# An antibody Fv against a thioredoxin-like fold protein

The target is a thioredoxin-like fold domain-containing protein from unclassified Deltaproteobacteria.

Target sequence (residues unprefixed): MSIEIIILTAPGCTTCGQAKATVQKVVEQGRQEFPGLSYRTVDVAESPEIGTQYGVLSTPAIIINDTLAFRGVPKEKALIKKLESLCM

Starting Fv (heavy chain H: and light chain L:, each numbered sequentially): VH: EVQLVESGGGLVQPGGSLRLSCAASGFTISDYLIHWVRQAPGKGLEWVARIKKGDNLIRYADSVKGRFTISADTSKNTAYLQMNSLRAEDTAVYYCAREIGDDEDNNYAIEYWGQGTLVTVSS VL: DIQMTQSPSSLSASVGDRVTITCRASQDLDLDGRQDLAWYQQKPGKAPKLLIYWGTNLQSGVPSRFSGSGSGTDFTLTISSLQPEDFATYYCQQEYFGRFTFGQGTKVEIK

Folding the sequences together gives this model.
Amino acid sequence: MSIEIIILTAPGCTTCGQAKATVQKVVEQGRQEFPGLSYRTVDVAESPEIGTQYGVLSTPAIIINDTLAFRGVPKEKALIKKLESLCM
Amino acid sequence: EVQLVESGGGLVQPGGSLRLSCAASGFTISDYLIHWVRQAPGKGLEWVARIKKGDNLIRYADSVKGRFTISADTSKNTAYLQMNSLRAEDTAVYYCAREIGDDEDNNYAIEYWGQGTLVTVSS
Amino acid sequence: DIQMTQSPSSLSASVGDRVTITCRASQDLDLDGRQDLAWYQQKPGKAPKLLIYWGTNLQSGVPSRFSGSGSGTDFTLTISSLQPEDFATYYCQQEYFGRFTFGQGTKVEIK
């Protein structure tokens, strides 16, 4: 099963770097447990429709498999638990 | 008072099956992560499986995956370990265990352990 | 590969000695600024007993002579003044994406 994480960012977002770092760490550590786990970053200033599509009012925001999963920087454990629930 | 009581251990031949039970009291089993941990005679601790029934979070050790099934019956407040295709290396005392606290800000440590039930797989 | 490596596998010490047991994880155990590591004590014929959780937090009812330290991949359990009742085997334990892994254990014998 493949799982795609999309990190929504914007110019001037002071915590977006932290959100990227958190997602990157979890993805790198979890590759053996979640084959096909990937992530990418989308700048909402360049693609504003994605923010509207998911009801995102601020960045960072984390989309997992087409669903808004987190607003703000996620806690690492919460992100891991969300990934576990998708691989059932 | 929180208690976990295992039962169902015994002697079984290789290739056989057993079902272990873990009767819980003092808490609602579906609210917590419940583990099975085993210990072969004279050896260290080996994690086997975990479940949180309420969240349907189930994980297995690679050594038992495909042979063992962990489950819970909320109406009986009991967790189970169905063990199929048993092998000599499955011989151990099997502990039922509960993590500290519920889902929020949990660490991943086991606070409560049962007394253990012995499973012996021998010809 | 998920591994927990404990050192030493066994030791002998006298009552009153400071005892140090180390545990190395195959991966960084920091989660949200907390160390996802626990320590257990097991006496012969008994179930394990939790001593330390989150790397450094002492479980209720555990004597203050026990302490946990370390971060990342390297962790230490210290008994500041060994008592006769501390004869036991000690295990570290980590969680990796819903899987628990125990160290192989350290047997502490009193001289």

All structures and binding effects here are computed, not measured.

## CDR-H2 and the light-chain loops

The first mutant, H:N56L, replaces a CDR-H2 asparagine that rests against Met88. For binding to the target, it is predicted to be neutral, so the starting design remains the running best. The leucine finds no lasting partner and the Fv shifts, suggesting that this contact is dispensable.

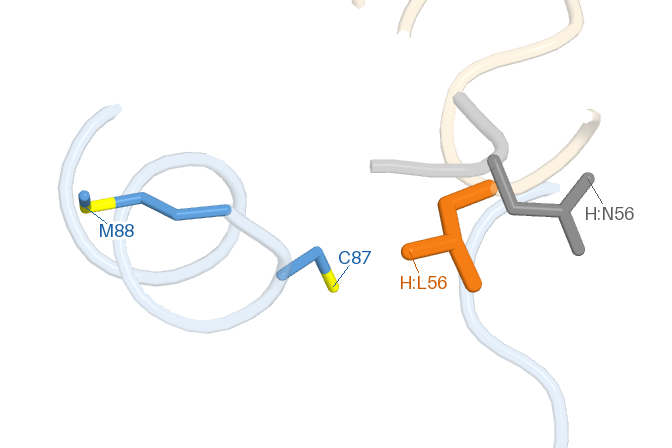
H:N56L near Cys87 and Met88, with the old binder overlaid on the new pose, the old side chain gray, the new one orange and target residues blue. Each close-up shows one of several predicted models, with close polar atoms joined by dashes; the discussion ignores those that don't recur across predictions.

H:N56A/L:D30W/L:F97S changes that asparagine, a CDR-L1 aspartate whose backbone bonds to Lys25, and a CDR-L3 phenylalanine lying against Val26, Gln29, Gly30, Glu33, Phe34 and Ile80. The modelled interaction suffers badly, and no reliable pose emerges. Leaving that largely nonpolar patch with only a serine is a plausible cause, though the substitutions cannot be separated.

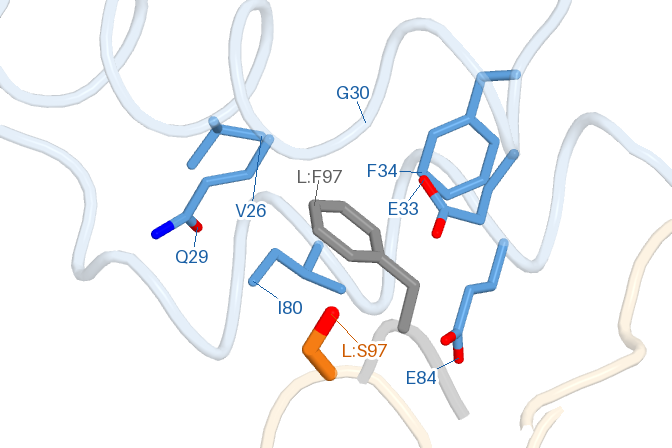
L:F97S beside Val26, Gln29, Gly30, Glu33, Phe34 and Ile80.

H:R50Y/H:Y108S/L:G98N alters a CDR-H2 salt bridge to Glu84, a CDR-H3 contact with Lys77 and a CDR-L3 backbone hydrogen bond to Glu84. Predicted binding comes out weaker than for the running best. H:Tyr50 now hydrogen-bonds to Glu84, H:Ser108 bonds to Lys81, and L:Asn98 merely leans on Glu84. The acid may be less well satisfied by these neutral partners.

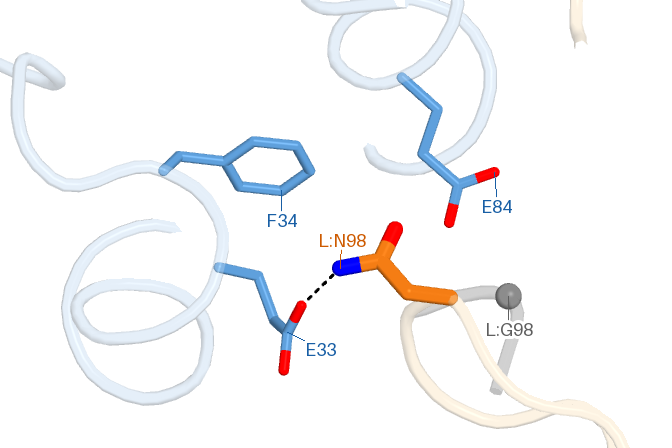
L:G98N with Glu33, Phe34 and Glu84.

L:Y96H replaces a CDR-L3 tyrosine that hydrogen-bonds to the backbone of Gln29. Predicted binding rises, and this mutant becomes the running best. The histidine bonds to the Gln29 side chain instead, which the shorter ring may reach more comfortably.

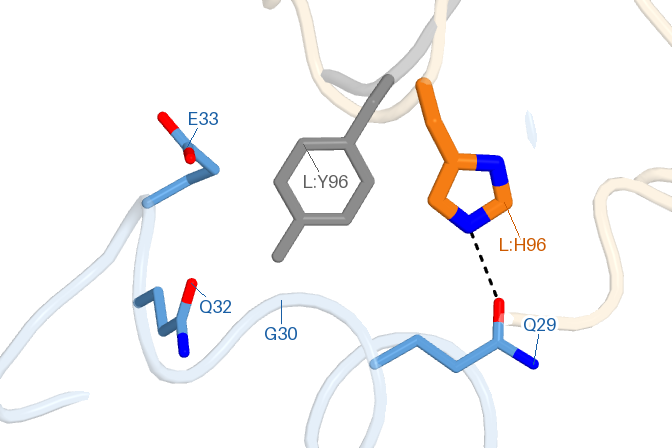
L:Y96H with Gln29, Gly30, Gln32 and Glu33.

## The surfaces around Glu84, Lys25 and Lys77

H:L57H changes a CDR-H2 leucine that sits against Glu84. The substitution is predicted to be detrimental and is dropped. Histidine keeps the contact, but L:His96 loses its bond to Gln29. A flat, polar ring may fit the carbon stem of Glu84 less well than a branched aliphatic group.

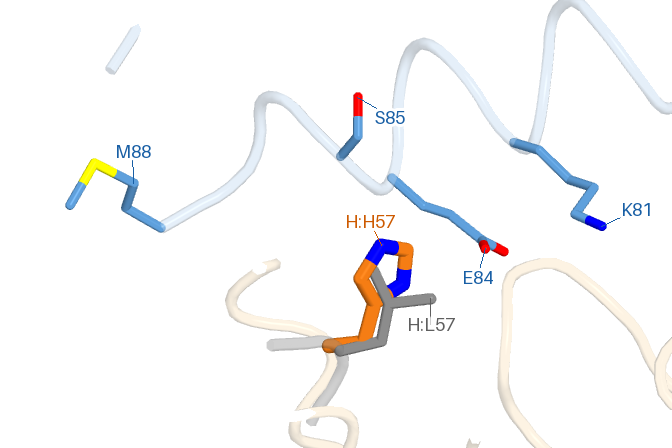
H:L57H with Lys81, Glu84, Ser85 and Met88.

L:D30L removes an aspartate that, in the running best, forms both a salt bridge and a backbone bond with Lys25 while lying near the like-charged Glu76. The computed interaction is essentially unaffected, and the aspartate stays. Leucine retains the backbone bond, and losing an attraction along with a repulsion may roughly cancel out.

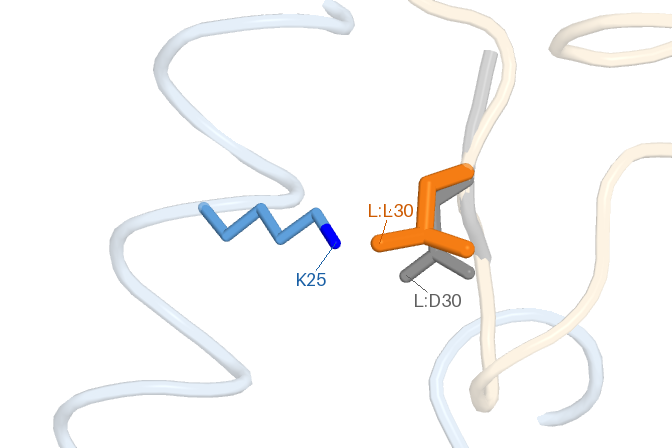
L:D30L beside Lys25.

In H:Y108R/L:D28S/L:D36L, the tyrosine being replaced grazes Lys77. Of the CDR-L1 aspartates, L:Asp28 brushes Gln29 and L:Asp36 forms a salt bridge with Lys77. Predicted binding comes out far weaker than for the running best. L:Ser28 still brushes Gln29, but neither H:Arg108 nor L:Leu36 holds on to the target. Removing an acid and adding a base near Lys77 probably works against the local charge pairing.

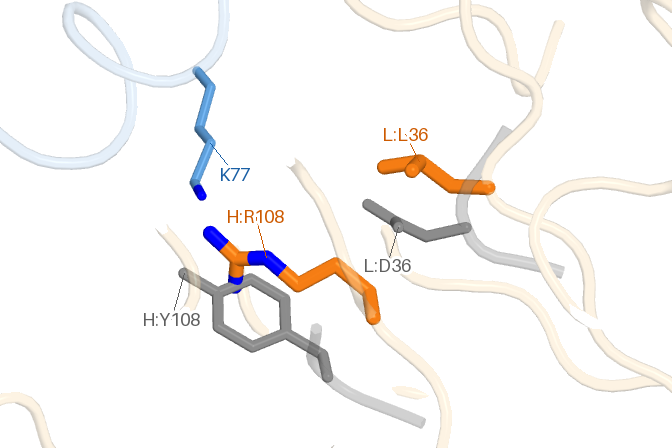
H:Y108R/L:D36L around Lys77.

H:I110F/L:Q35D/L:H96Y changes two residues with no lasting target contact and reverts the histidine bonded to Gln29. Predicted binding stays level, leaving the running best in place. H:Phe110 and L:Asp35 remain out of contact, and L:Tyr96 only skims Lys25 and Gln29. The contacts do not explain why reverting costs nothing here, which cautions against treating the histidine's bond as essential.

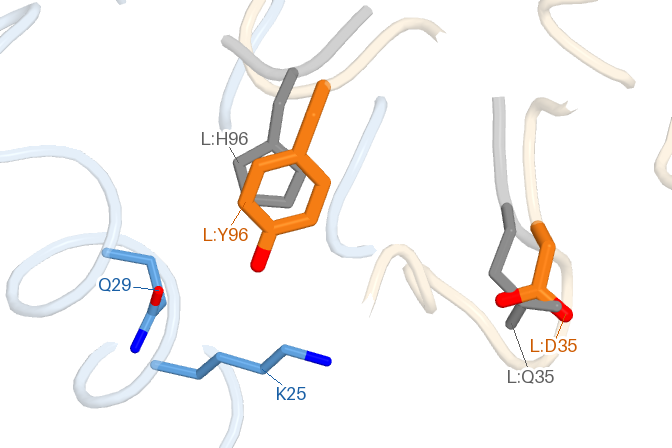
L:H96Y/L:Q35D with Lys25 and Gln29.

H:L57I/H:Y108D/L:L31W replaces the leucine against Glu84, the tyrosine grazing Lys77, and a CDR-L1 leucine touching Glu76, Lys77 and Ile80. Together these are predicted to be beneficial, and all three enter the running best. H:Ile57 adds Ser85, H:Asp108 forms salt bridges with Lys77 and Lys81, and L:Trp31 keeps the leucine's partners while reaching Lys25 and Gln29 on the neighbouring helix. Better charge pairing and broader packing probably outweigh the loss of the L:His96 bond and the L:Asp30 salt bridge, but no single substitution can claim the gain.

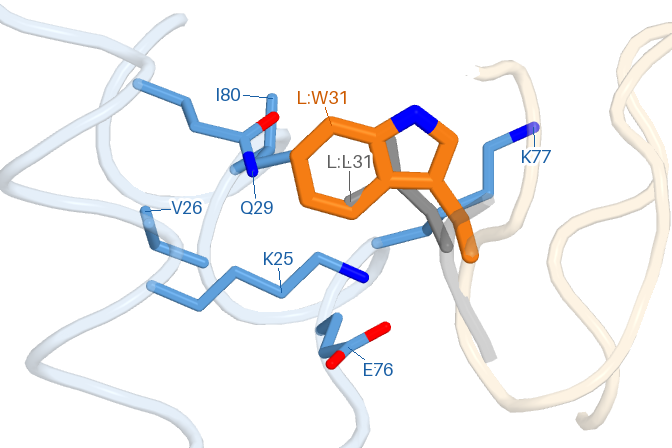
L:L31W among Lys25, Val26, Gln29, Glu76, Lys77 and Ile80.

## The Lys75 loop and the Glu33 side

H:I29V/H:S30G/H:E104P alters two CDR-H1 residues that do not engage the target and a CDR-H3 glutamate whose backbone bonds to Lys75. The modelled interaction is little affected, and none is kept. The CDR-H1 positions stay out of contact and the proline only just reaches Lys75, so the lost bond seems to matter little.

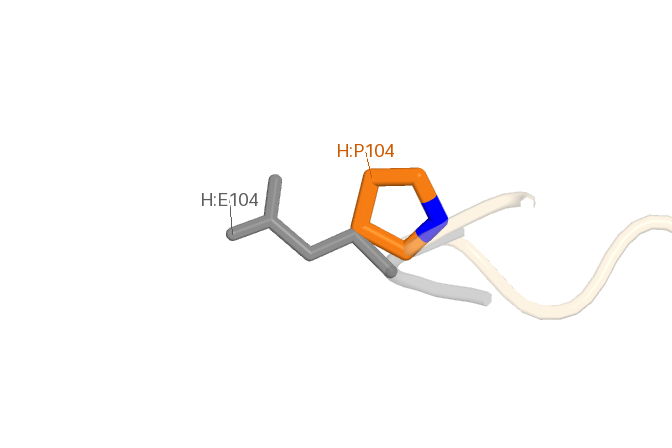
H:E104P, with no target residue close enough to be drawn.

H:D55S/L:D32Y changes a CDR-H2 aspartate lightly touching Ser85 and a CDR-L1 aspartate that nestles against Lys75 and Glu76, hydrogen-bonding to the backbone of Glu76 and Lys77. Predicted binding comes out much weaker than for the running best. The serine keeps its light touch, while the tyrosine lies against Glu76 with none of those bonds. Aspartate is well suited to capping the free backbone NH groups at the start of a helix, so its loss is the likelier cause, though it is not isolated.

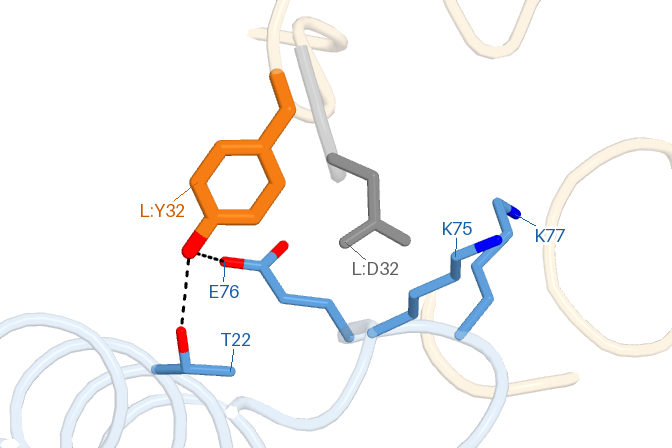
L:D32Y with Thr22, Lys75, Glu76 and Lys77.

L:F97T/L:R99N replaces the phenylalanine covering the patch between Gln29 and Ile80, and a CDR-L3 arginine paired with Glu33. Predicted binding drops sharply. The Fv shifts, the threonine makes only glancing contact with Glu76, Lys77 and Ile80, and the asparagine finds no partner. As with serine earlier, a small polar residue at L:97 may leave the patch poorly covered.

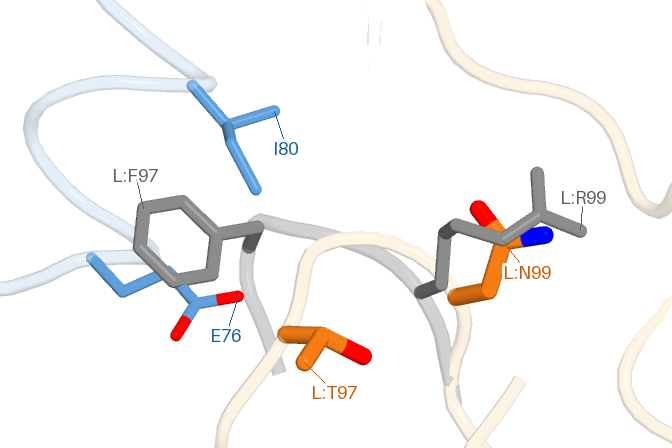
L:F97T/L:R99N near Glu76 and Ile80, with the old binder overlaid on the new pose.

L:R34K changes a CDR-L1 arginine that has no lasting contact with the target. It is predicted to be neutral and is not kept. The lysine preserves the charge and is equally unengaged.

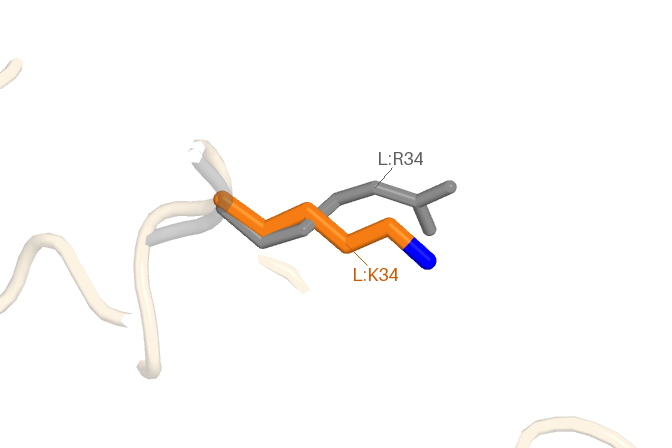
L:R34K, with no target residue near enough to be shown.

L:R99L takes away the arginine paired with Glu33, this time alone. The computed interaction is about the same, and the arginine stays. Leucine hardly reaches Glu33, so that salt bridge appears expendable. This points to L:F97T as the likelier source of the earlier drop, although asparagine at L:99 is never tested alone.

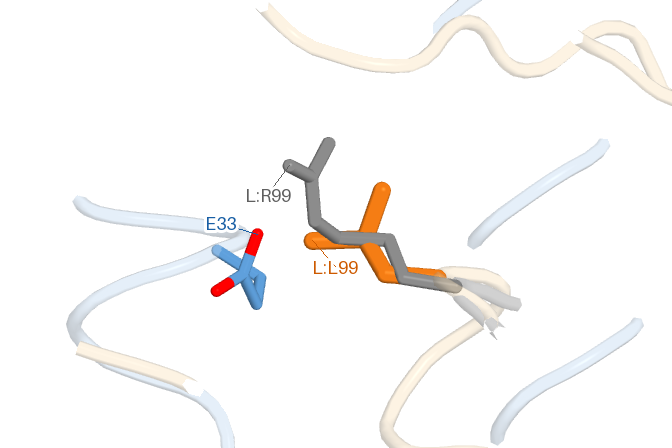
L:R99L beside Glu33.

## Around Lys81 and the patch between the helices

H:L33F/H:E104P changes a CDR-H1 leucine that just reaches Lys81 and the glutamate bonded through its backbone to Lys75. Predicted binding comes out about equal to the running best, so neither is carried forward. The phenylalanine settles against Lys81 and the proline again skims Lys75. Any benefit from the ring seems small or offset.

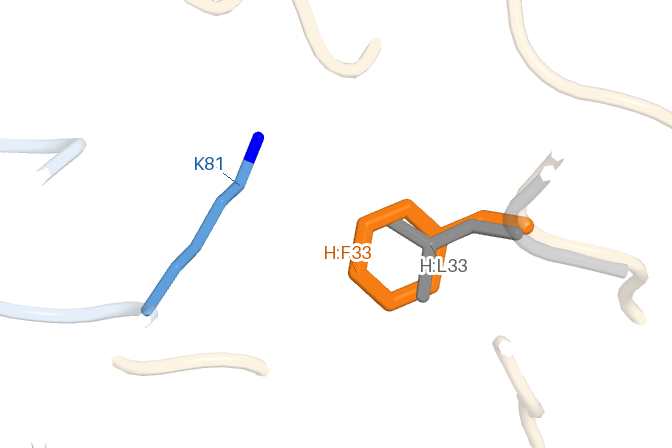
H:L33F beside Lys81.

H:L33F/L:F97I changes the same leucine along with the phenylalanine over Gln29, Gly30, Glu33, Phe34 and Ile80. Predicted binding rises, and this pair joins the running best. H:Phe33 again meets Lys81, and L:Ile97 keeps the patch apart from Phe34. In CDR-H2, H:Asp55 gains a backbone bond to Ser85 and H:Arg59 settles against Glu84. Isoleucine has a similar branching to threonine but is larger and wholly nonpolar, which may let the Fv seat better. The previous mutant hints that L:F97I matters more, without isolating it.

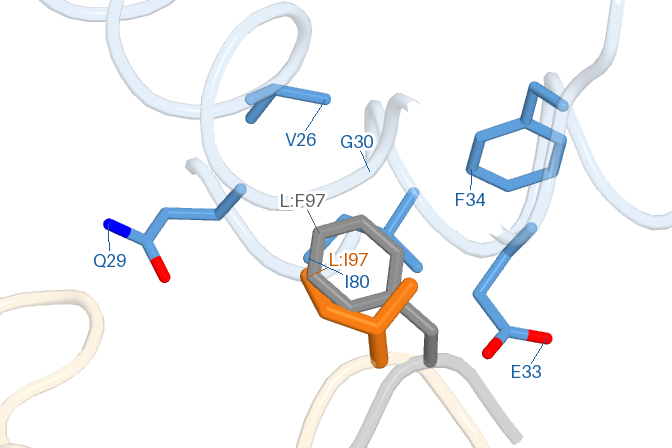
L:F97I with Val26, Gln29, Gly30, Glu33, Phe34 and Ile80.

H:I57M replaces the isoleucine now lying against Lys81, Glu84 and Ser85. It is predicted to be detrimental and is dropped. Methionine touches the same residues, but H:Asp55 loses its bond to Ser85, and H:Arg59 loses its Glu33 salt bridge and its packing against Glu84. Like histidine, it may lack the branched aliphatic shape that seats this loop.

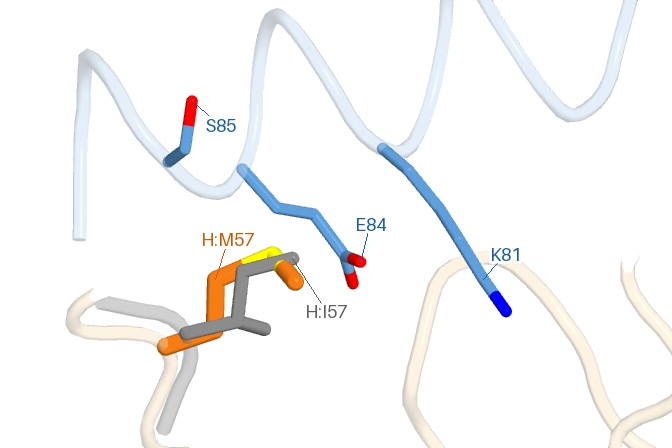
H:I57M with Lys81, Glu84 and Ser85.

## What the target wants from a binder

The best design overall carries H:L33F/H:L57I/H:Y108D/L:L31W/L:Y96H/L:F97I. It is predicted to bind far better than the starting Fv, and its interface is modelled with confidence.

Final sequences: VH: EVQLVESGGGLVQPGGSLRLSCAASGFTISDYFIHWVRQAPGKGLEWVARIKKGDNIIRYADSVKGRFTISADTSKNTAYLQMNSLRAEDTAVYYCAREIGDDEDNNDAIEYWGQGTLVTVSS VL: DIQMTQSPSSLSASVGDRVTITCRASQDLDWDGRQDLAWYQQKPGKAPKLLIYWGTNLQSGVPSRFSGSGSGTDFTLTISSLQPEDFATYYCQQEHIGRFTFGQGTKVEIK

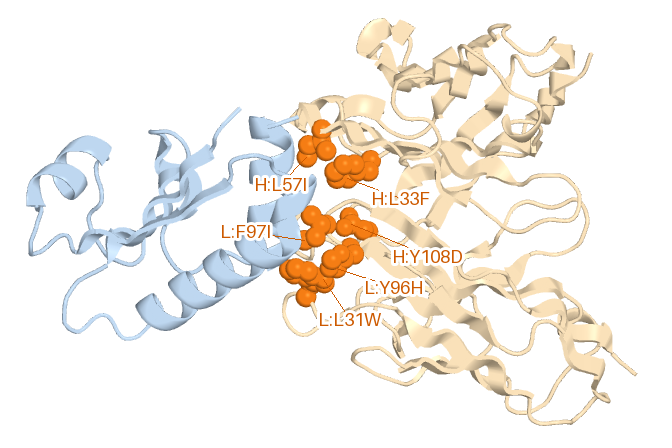
The final complex, with the target pale blue, the binder pale orange and side chains that differ from the start as orange spheres.

The predictions favor nonpolar cover between the target's two helices, with a large ring at L:31 spanning Lys25 to Ile80 and a hydrophobic residue such as isoleucine at L:97. They also favor a branched aliphatic side chain at H:57, against Glu84 and Ser85.

Around this core, the favored designs match charges. H:Asp108, L:Asp36 and L:Glu95 face Lys77, with H:Asp108 also reaching Lys81, while H:Arg50 and H:Arg59 meet Glu84. L:Asp32 holds the backbone of Glu76 and Lys77. Histidine at L:96 helps in one setting, and H:56, L:30, L:34, L:99 and H:104 tolerate some change.

The predictions argue against histidine or methionine at H:57. On the less direct evidence of combined substitutions, they also disfavor small polar residues at L:97, tyrosine at L:32, neutral replacements for H:Arg50, and trading negative for positive charge near Lys77.